Target: TY-Chap N-terminal domain-containing protein, from Gordonia.

Target sequence: MSDNDFDGTVVDGAGEEAWRRHRIGLIRQIAGLDGGTELIIATDPRHTGPRARITVVATSTGIRMHIHPQDLYVDPGRFLRQLDTLTALGWGAGVAGEVIADADRRHLGELTDLVVLTLREVCDVVFPMHLQTLPGDRRPARSHADRAA

Starting design, a 63-residue minibinder: MSIDEEFYDLQSRVEELAERYAGTGDLAGFLRELKEIAKEYPRFAKHPDLSRAIRLLGFALNQ

Computed backbone of the complex, before any changes:
Amino acid sequence: MSDNDFDGTVVDGAGEEAWRRHRIGLIRQIAGLDGGTELIIATDPRHTGPRARITVVATSTGIRMHIHPQDLYVDPGRFLRQLDTLTALGWGAGVAGEVIADADRRHLGELTDLVVLTLREVCDVVFPMHLQTLPGDRRPARSHADRAA
Amino acid sequence: MSIDEEFYDLQSRVEELAERYAGTGDLAGFLRELKEIAKEYPRFAKHPDLSRAIRLLGFALNQ
């Protein structure tokens, strides 16, 4: 008998515990990032379901997170609500059209809460086991370094 | 029309547009018509929410 057969409350409790464990793991991974390195939190493409991709970068001043628009908006019918929810959660606008959140490392817990809420409420991720963390795709902090030199 | 009434009208137009494009996958068509709506409401053409939406769709379409 599956966990869902009798009691949605039991499934909800197990889901909340899974997200709590995931949050703790994310805090540890993000706290361990050295300056200039990045961590990508993304859905595993081998699972059917919603897509999510959040990039976390350790900067000289703290932690920056960003989501590129091509990783969020897949349907005009959902676009406005996704944008409203991102804004309500505290995401701001970046210079290249991404959504951005920054924090001092001393506020890492709040920043990680923002990640979890975004995954659950904007990206519709139900189970953290569908998520993976990846090393960066390269060049997330590639700003002007190559061209200005 | 008052500024508040005009903004409500704009929001209704944008929501109707989003409903027409829902499920189509046609973000390019949506963006194109959203830009046309912005021209019809010059007081709000630079409104941060509208400008941000247009910019984000442009980046999502790799423009």
């Amino acid at each position: 008998m599956s966990d869902n057969d009798f009691d949605g409350t039991v499934v909800d409790g197990a889901g909340e515990e899974a997200w709590r464990r995931h949050r703790i793991g994310l805090i540890r991974q993000i706290a361990g990032l050295d300056g200039g390195t990045e961590l990508i939190i993304a859905t595993d493409p081998r699972h059917t379901g919603p897509r999510a991709r959040i990039t976390v970068v350790a900067t000289s001043t703290g932690i920056r997170m960003h989501i590129h628009p091509q990783d969020l908006y897949v349907d005009p019918g959902r676009f406005l609500r996704q944008l409203d929810t991102l804004t309500a959660l505290g995401w701001g606008a970046g210079v290249a059209g991404e959504v951005i959140a920054d924090a001092d490392r001393r506020h890492l817990g709040e920043l990680t809460d923002l990640v979890v809420l975004t995954l659950r409420e904007v990206c519709d991720v139900v189970f953290p086991m569908h998520l993976q963390t990846l090393p960066g795709d390269r060049r997330p902090a590639r700003s002007h370094a190559d061209r200005a030199a | 029309m008052s500024i508040d009434e005009e903004f409500y009208d704009l929001q209704s137009r944008v929501e109707e547009l989003a409903e027409r494009y829902a499920g189509t996958g046609d973000l390019a068509g949506f963006l194109r018509e959203l830009k046309e709506i912005a021209k019809e409401y010059p007081r709000f053409a630079k409104h941060p929410d509208l400008s941000r939406a247009i910019r984000l769709l442009g980046f999502a379409l790799n423009q």

Every structure and every outcome described here comes from computation; none has been measured in a laboratory.

The first step takes the starting design as its parent, meaning the best design so far, and makes two substitutions: H47E in a loop and F59S on helix 3. What happens?

Result: The pair is predicted to impair binding, so the parent stays. In the parent, the binder's F59 packs against P69, A96 and G97 of the target, while H47 has no lasting contact. The variant has no reliable modelled placement. Serine probably offers too little nonpolar surface to replace phenylalanine, though H47E may share the blame.

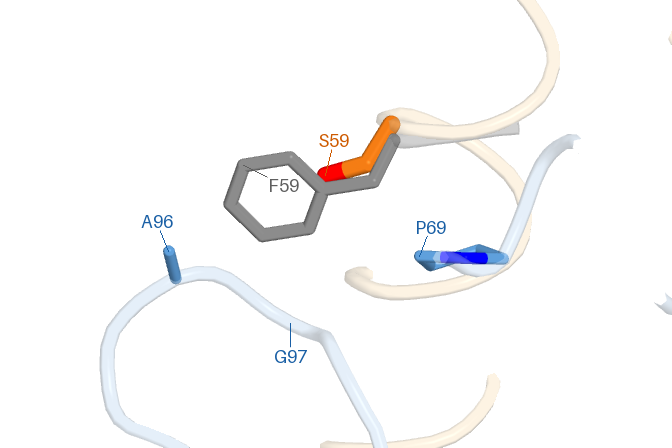
Close-up of F59S laid onto the earlier design's pose, with the old side chain gray, the new one orange and target residues P69, A96 and G97 blue. Throughout, dashed lines are the polar contacts of just the one model drawn; a bond that most other predictions lack is treated as absent in the text.

What if two neighbors on helix 3 change together, L56D and L57F?

Result: This step is also predicted to impair binding, and the parent is kept. The binder's L56 packs on target Y73, L83 and G97, and L57 packs on F79. Neither contact can be confirmed in the variant. A charged aspartate is likely a poor fit for the largely nonpolar surroundings of L56, but the two substitutions are not separated.

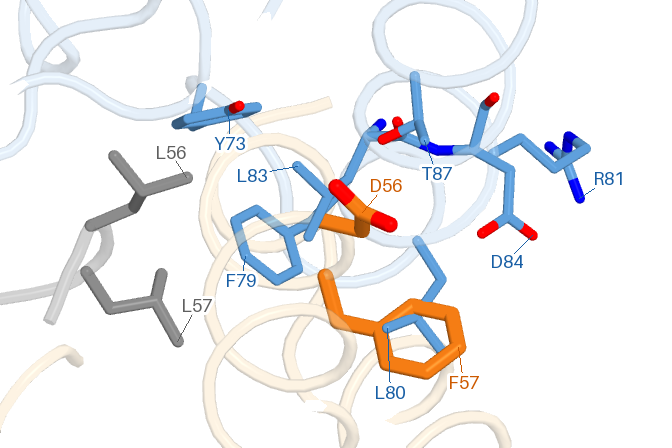
Close-up of L56D and L57F laid onto the earlier design's pose, with target residues Y73, F79, L80, R81, L83, D84 and T87.

How does the parent respond to G23T in a loop and L27Y on helix 2?

Result: Binding is predicted to be impaired, and the parent remains. G23 makes a hydrogen bond from its own backbone to target D75, and L27 packs on target P76. With both residues changed, the model no longer settles on a position. Tyrosine may be too bulky where leucine sat, but G23T could matter just as much.

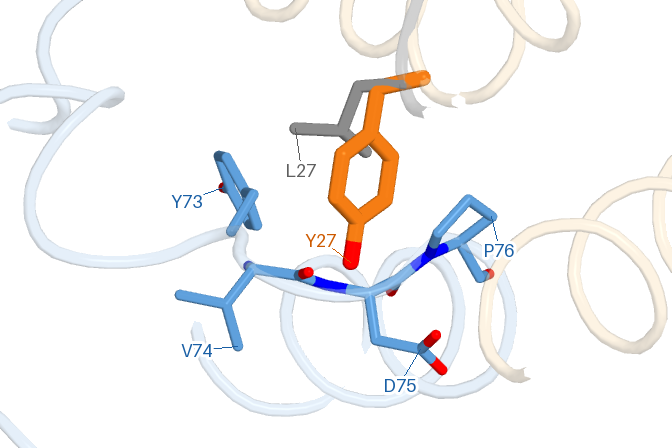
Close-up of L27Y laid onto the earlier design's pose, with target residues Y73, V74, D75 and P76.

L57A is now tried alone on helix 3. Does trimming this side chain matter?

Result: Yes; by itself it is predicted to impair binding, and the parent is unchanged. L57 packs on target F79, and the shortened variant has no dependable pose. The likely reason is lost nonpolar surface, since alanine is much smaller than leucine.

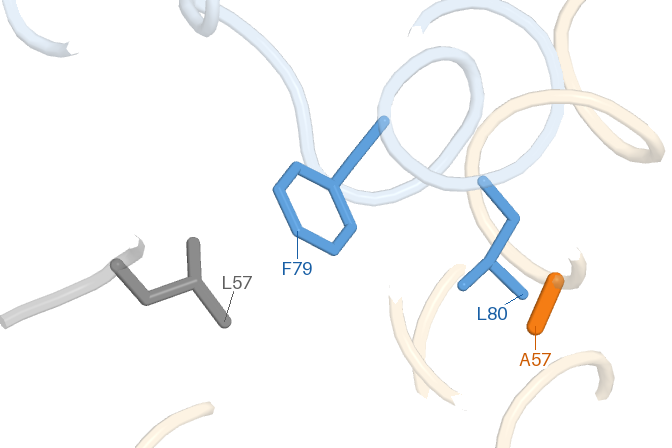
Close-up of L57A laid onto the earlier design's pose, with target residues F79 and L80.

What follows when Y21Q on helix 1 joins H47E and F59S?

Result: The trio is predicted to impair binding, and the parent carries on. Y21 packs on target P76 and F59 on P69, A96 and G97; no trustworthy placement preserves either. Two aromatic side chains give way to polar ones, which probably weakens nonpolar packing, but no single substitution can be held responsible.

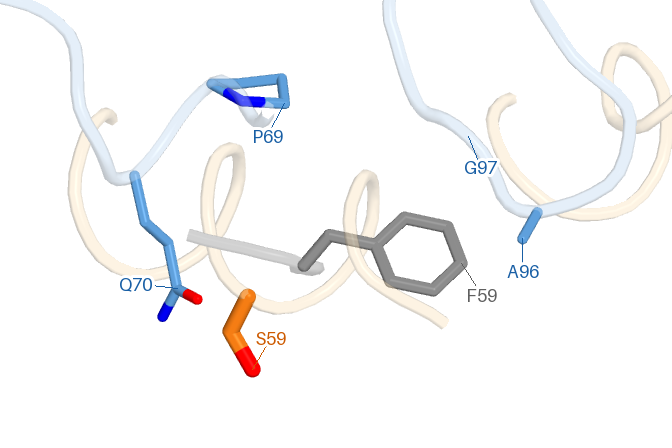
Close-up of F59S, with target residues P69, Q70, A96 and G97.

Next come Y21I on helix 1, G25K in the following loop and A60S on helix 3. Better or worse?

Result: Worse: the step is predicted to impair binding, so the parent stands. Y21 packs on target P76, A60 packs on P69, and G25 only grazes D75. The variant's pose is too uncertain to show what replaces them. Isoleucine is still nonpolar and lysine could in principle attract D75, so the contacts leave the cause open.

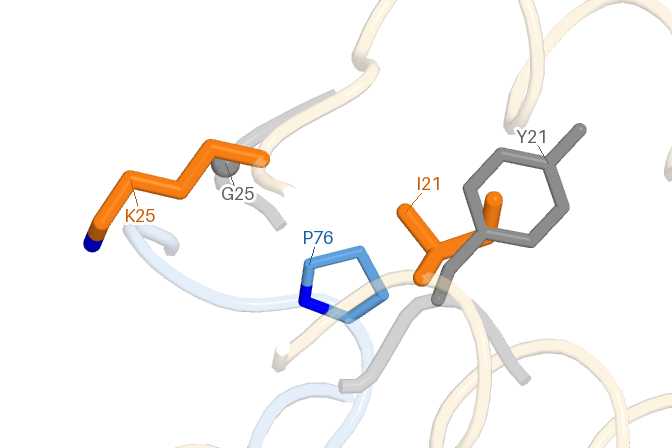
Close-up of Y21I and G25K laid onto the earlier design's pose, with target residue P76.

Can the parent accept G23N in the loop together with S51N on helix 3?

Result: Binding is predicted to be impaired, and the parent is retained. G23's backbone hydrogen bond to target D75 is no longer seen in any firm pose, while S51 had no steady contact to lose. Glycine is unusually flexible, so a side chain here may disturb the loop, though S51N is not ruled out.

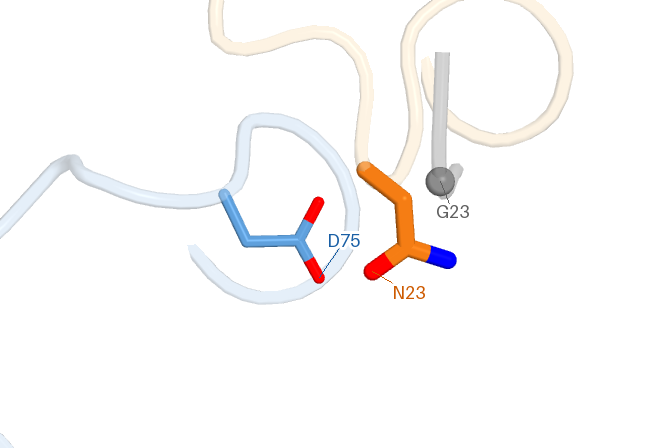
Close-up of G23N, with target residue D75.

Y21F removes only a hydroxyl group on helix 1, and A53L enlarges a helix 3 residue. What does the pair do?

Result: It is predicted to impair binding, leaving the parent in place. Y21 packs on target P76 and A53 on F79, but the model cannot place the variant with confidence. Y21F is the milder change, so the extra bulk of A53L is a plausible suspect, not a proven one.

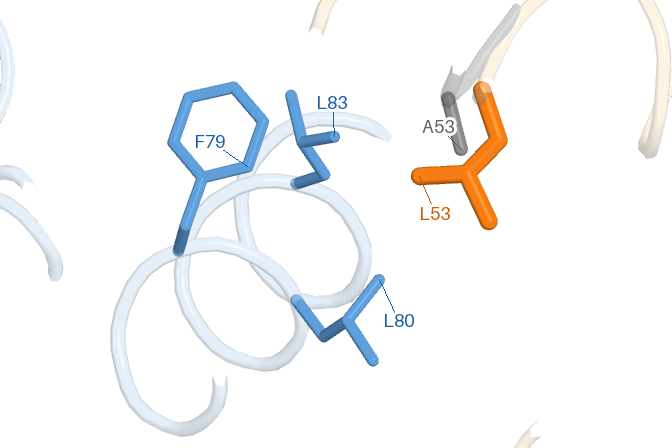
Close-up of A53L, with target residues F79, L80 and L83.

Three helix 3 substitutions now enter the parent at once: D49R, L57A and F59S. How do they fare?

Result: Together they are predicted to improve binding, and this design becomes the new parent. D49 had no steady contact, whereas R49 forms a salt bridge with target D84. A57 still packs on F79, and S59 keeps P69 but loses A96 and G97. The new pairing of opposite charges may outweigh the trimmed packing, although the three are not tested separately here.

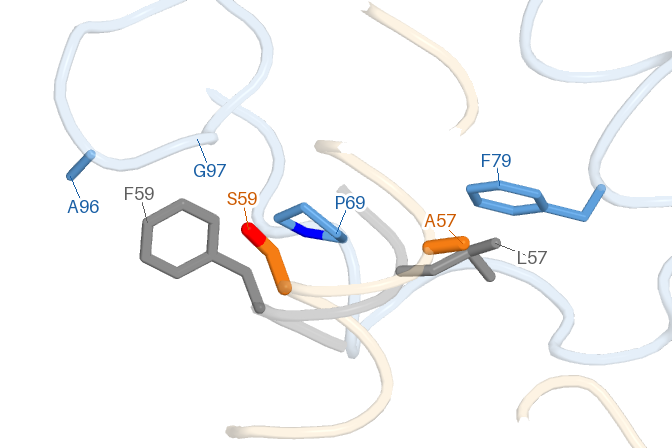
Close-up of F59S and L57A, with target residues P69, F79, A96 and G97.

What does R49Q, alone, do to this new parent?

Result: It is predicted to impair binding by a large margin, so R49 stays. Glutamine is polar but uncharged and cannot form the salt bridge that R49 makes with target D84. That loss is the likely reason, and here no other substitution confuses the picture.

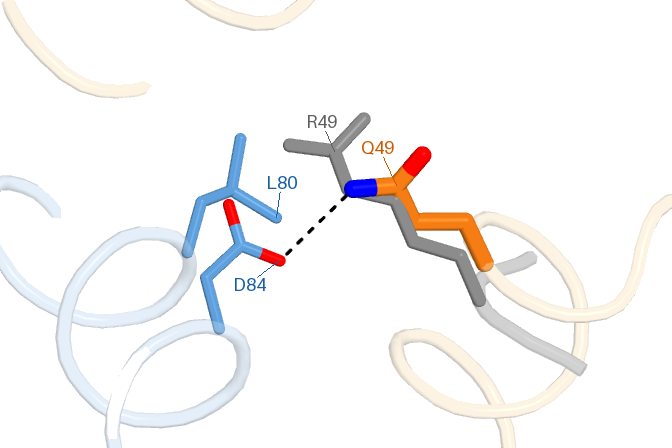
Close-up of R49Q, with target residues L80 and D84.

F30Q on helix 2 is paired with Q63M at the binder's end. What is the effect?

Result: The step is predicted to impair binding greatly, and the parent holds. F30 packs on target P76, while Q63 has no steady contact. Replacing a large aromatic side chain with a polar one probably costs nonpolar packing, which makes F30Q the likelier culprit.

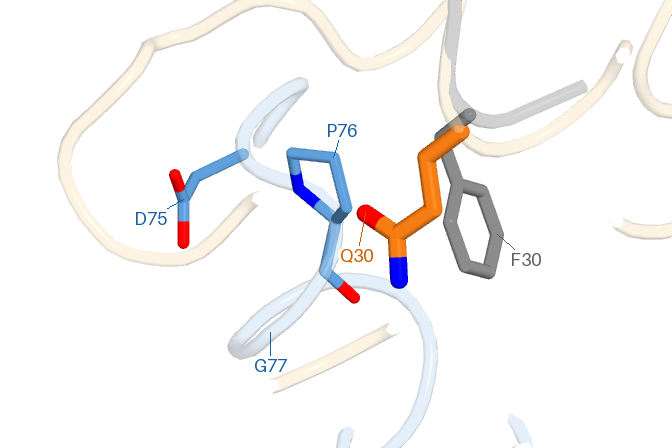
Close-up of F30Q laid onto the earlier design's pose, with target residues D75, P76 and G77.

How does the parent take L27V on helix 2 with R52Y and A53E on helix 3?

Result: Badly: binding is predicted to be strongly impaired, and the parent is kept. L27 packs on target V74, P76 and F79. R52 packs on L83 and G92, and its side chain hydrogen-bonds to T87 and to the backbone of W91 and G92. A53 lightly meets F79, L80 and L83. None of this survives in a confident model. Placing a charged glutamate near those nonpolar residues may contribute, but the blame is shared.

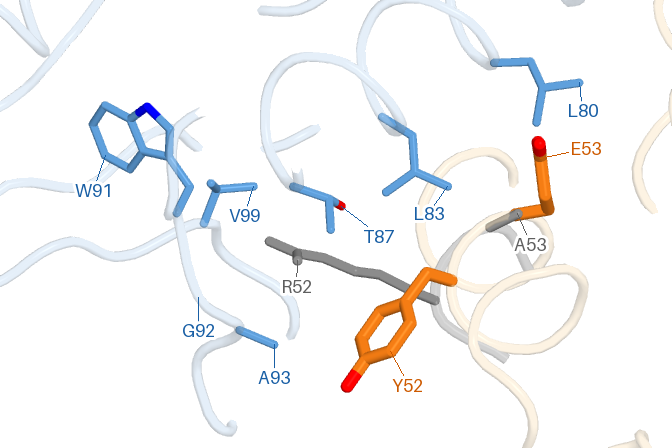
Close-up of R52Y and A53E laid onto the earlier design's pose, with target residues L80, L83, T87, W91, G92, A93 and V99.

Y21Q returns, now beside A22S in the adjoining loop. What changes?

Result: The pair is predicted to improve binding and becomes the parent. Q21 still packs on target P76, and S22 still lightly meets D75 and G77, as A22 did. Elsewhere, the binder's A18 now packs on target L80. These contacts hardly explain the gain, and neither substitution can claim it alone.

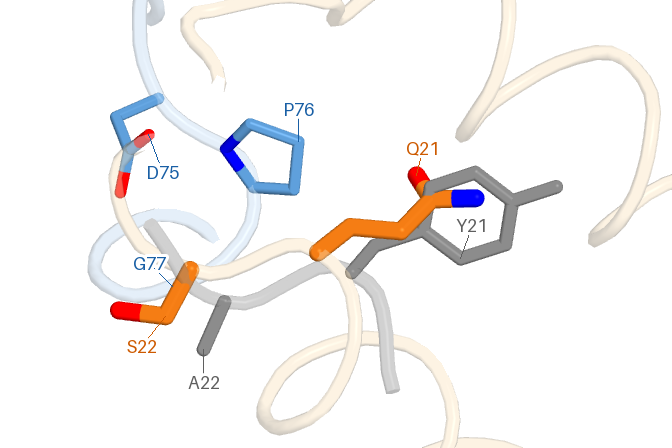
Close-up of Y21Q and A22S, with target residues D75, P76 and G77.

What if V14M on helix 1 is combined with R49L and A60S on helix 3?

Result: Binding is predicted to be heavily impaired, and the parent survives. V14 packs on target L80, R49 pairs with D84, and A60 packs on P69; the variant shows no secure pose. Leucine has no charge to offer D84, a likely contributor, though the other two changes remain possible causes.

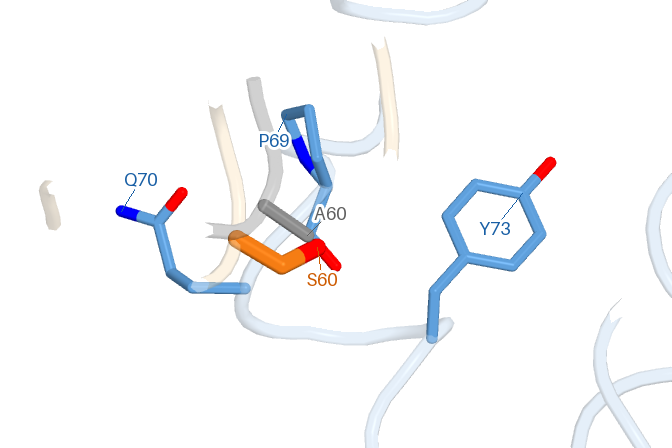
Close-up of A60S, with target residues P69, Q70 and Y73.

E15P and A18V both fall on helix 1. Can the parent absorb them?

Result: No; the step is predicted to impair binding by a wide margin, so the parent is unchanged. E15 only brushes target L80, while A18 packs on it. Proline tends to disrupt helices, so E15P may unsettle the helix itself, but A18V is not cleared.

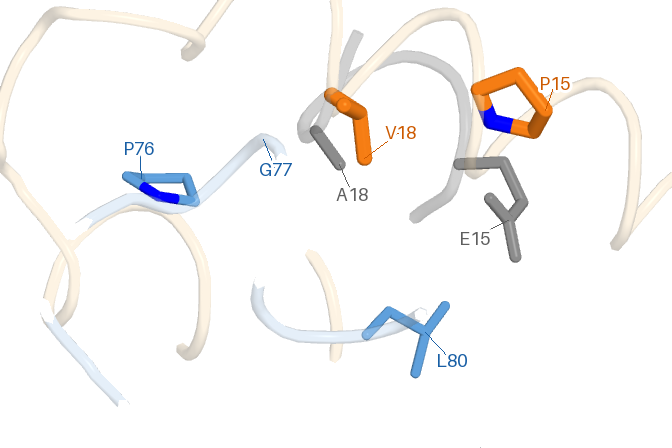
Close-up of A18V and E15P, with target residues P76, G77 and L80.

V14I on helix 1 is joined by R52D, a charge reversal on helix 3. Which way does this go?

Result: Binding is predicted to improve, and the design is the new parent. I14 keeps V14's packing on target L80. R52 packed on L83, whereas D52 packs on A93, and the binder's L56 gains packing on L83, A93 and G97. Fuller packing by L56 may help, but the two substitutions are not separated.

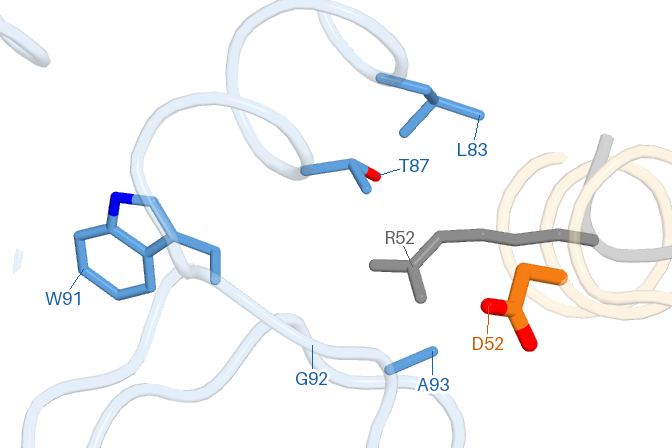
Close-up of R52D, with target residues L83, T87, W91, G92 and A93.

Do D52R and S59F, which restore two starting residues on helix 3, change the parent?

Result: They are predicted to leave binding about the same, so the parent stays. R52 packs on target L83 and G92 and hydrogen-bonds to T87 and to the backbone of W91 and G92, replacing D52's packing on A93. F59 packs on P69, A96 and G97, but the hydrogen bond from S59's side chain to G97's backbone goes. Gains and losses seem to balance.

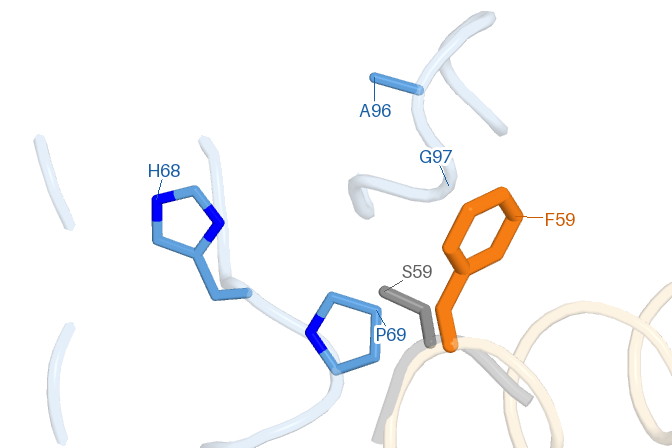
Close-up of S59F, with target residues H68, P69, A96 and G97.

What does Q21L do on its own, on helix 1?

Result: It is predicted to improve binding and is carried forward. Both Q21 and L21 pack on target P76, so the contact itself is not new. Leucine's nonpolar side chain probably suits proline better than glutamine's polar one.

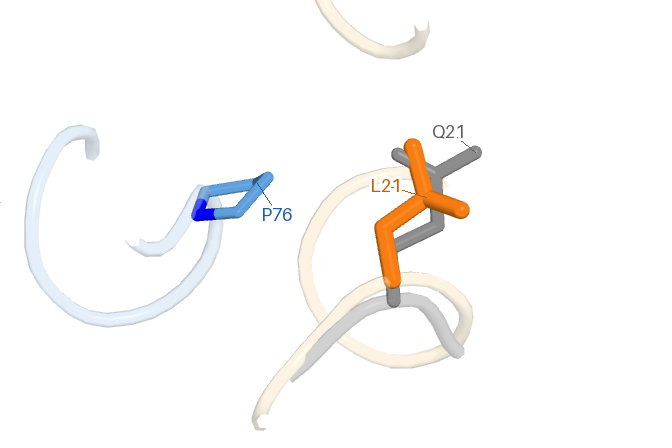
Close-up of Q21L, with target residue P76.

Which design is best overall? It is the one this substitution produces, predicted to bind far better than the starting design: MSIDEEFYDLQSRIEELAERLSGTGDLAGFLRELKEIAKEYPRFAKHPRLSDAIRLAGSALNQ

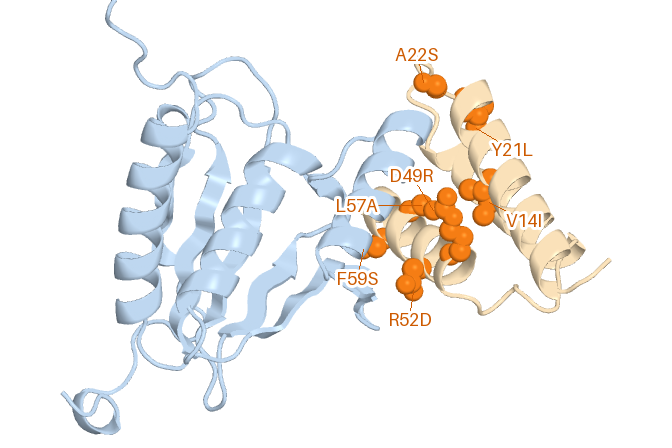
The whole final complex, with the target pale blue, the binder pale orange and the side chains that differ from the start shown as orange spheres.

So what does this target want from a binder?

The predictions favor a mostly nonpolar surface with one well-placed positive charge. The clearest lesson is at position 49: arginine pairs with target D84, and glutamine alone costs a great deal. At position 21, over P76, leucine beats glutamine in a direct comparison; tyrosine, phenylalanine and isoleucine were never isolated.

Around these, the best model uses I14 and A18 against L80, L27 against V74 and F79, F30 against P76 and L80, and L56 across P69, L83, A93, G97, E98 and V99. Nonpolar side chains look sensible there, though the evidence comes from combined substitutions. Residues 23 to 25 offer backbone hydrogen bonds to D75, and changes at G23 or G25 appeared only in losing combinations.

Some positions depend on context. L57A hurts the starting design yet sits in the best one, where A57 still packs on F79. Serine at 59 and aspartate at 52 work in the best design, but returning both to phenylalanine and arginine made little difference. A60 packs on P69 and is best left alone, with modest confidence.

The predictions advise against removing the charge at 49. More tentatively, they discourage polar or charged replacements at 30 and 56, added bulk or charge at 53, and proline within helix 1.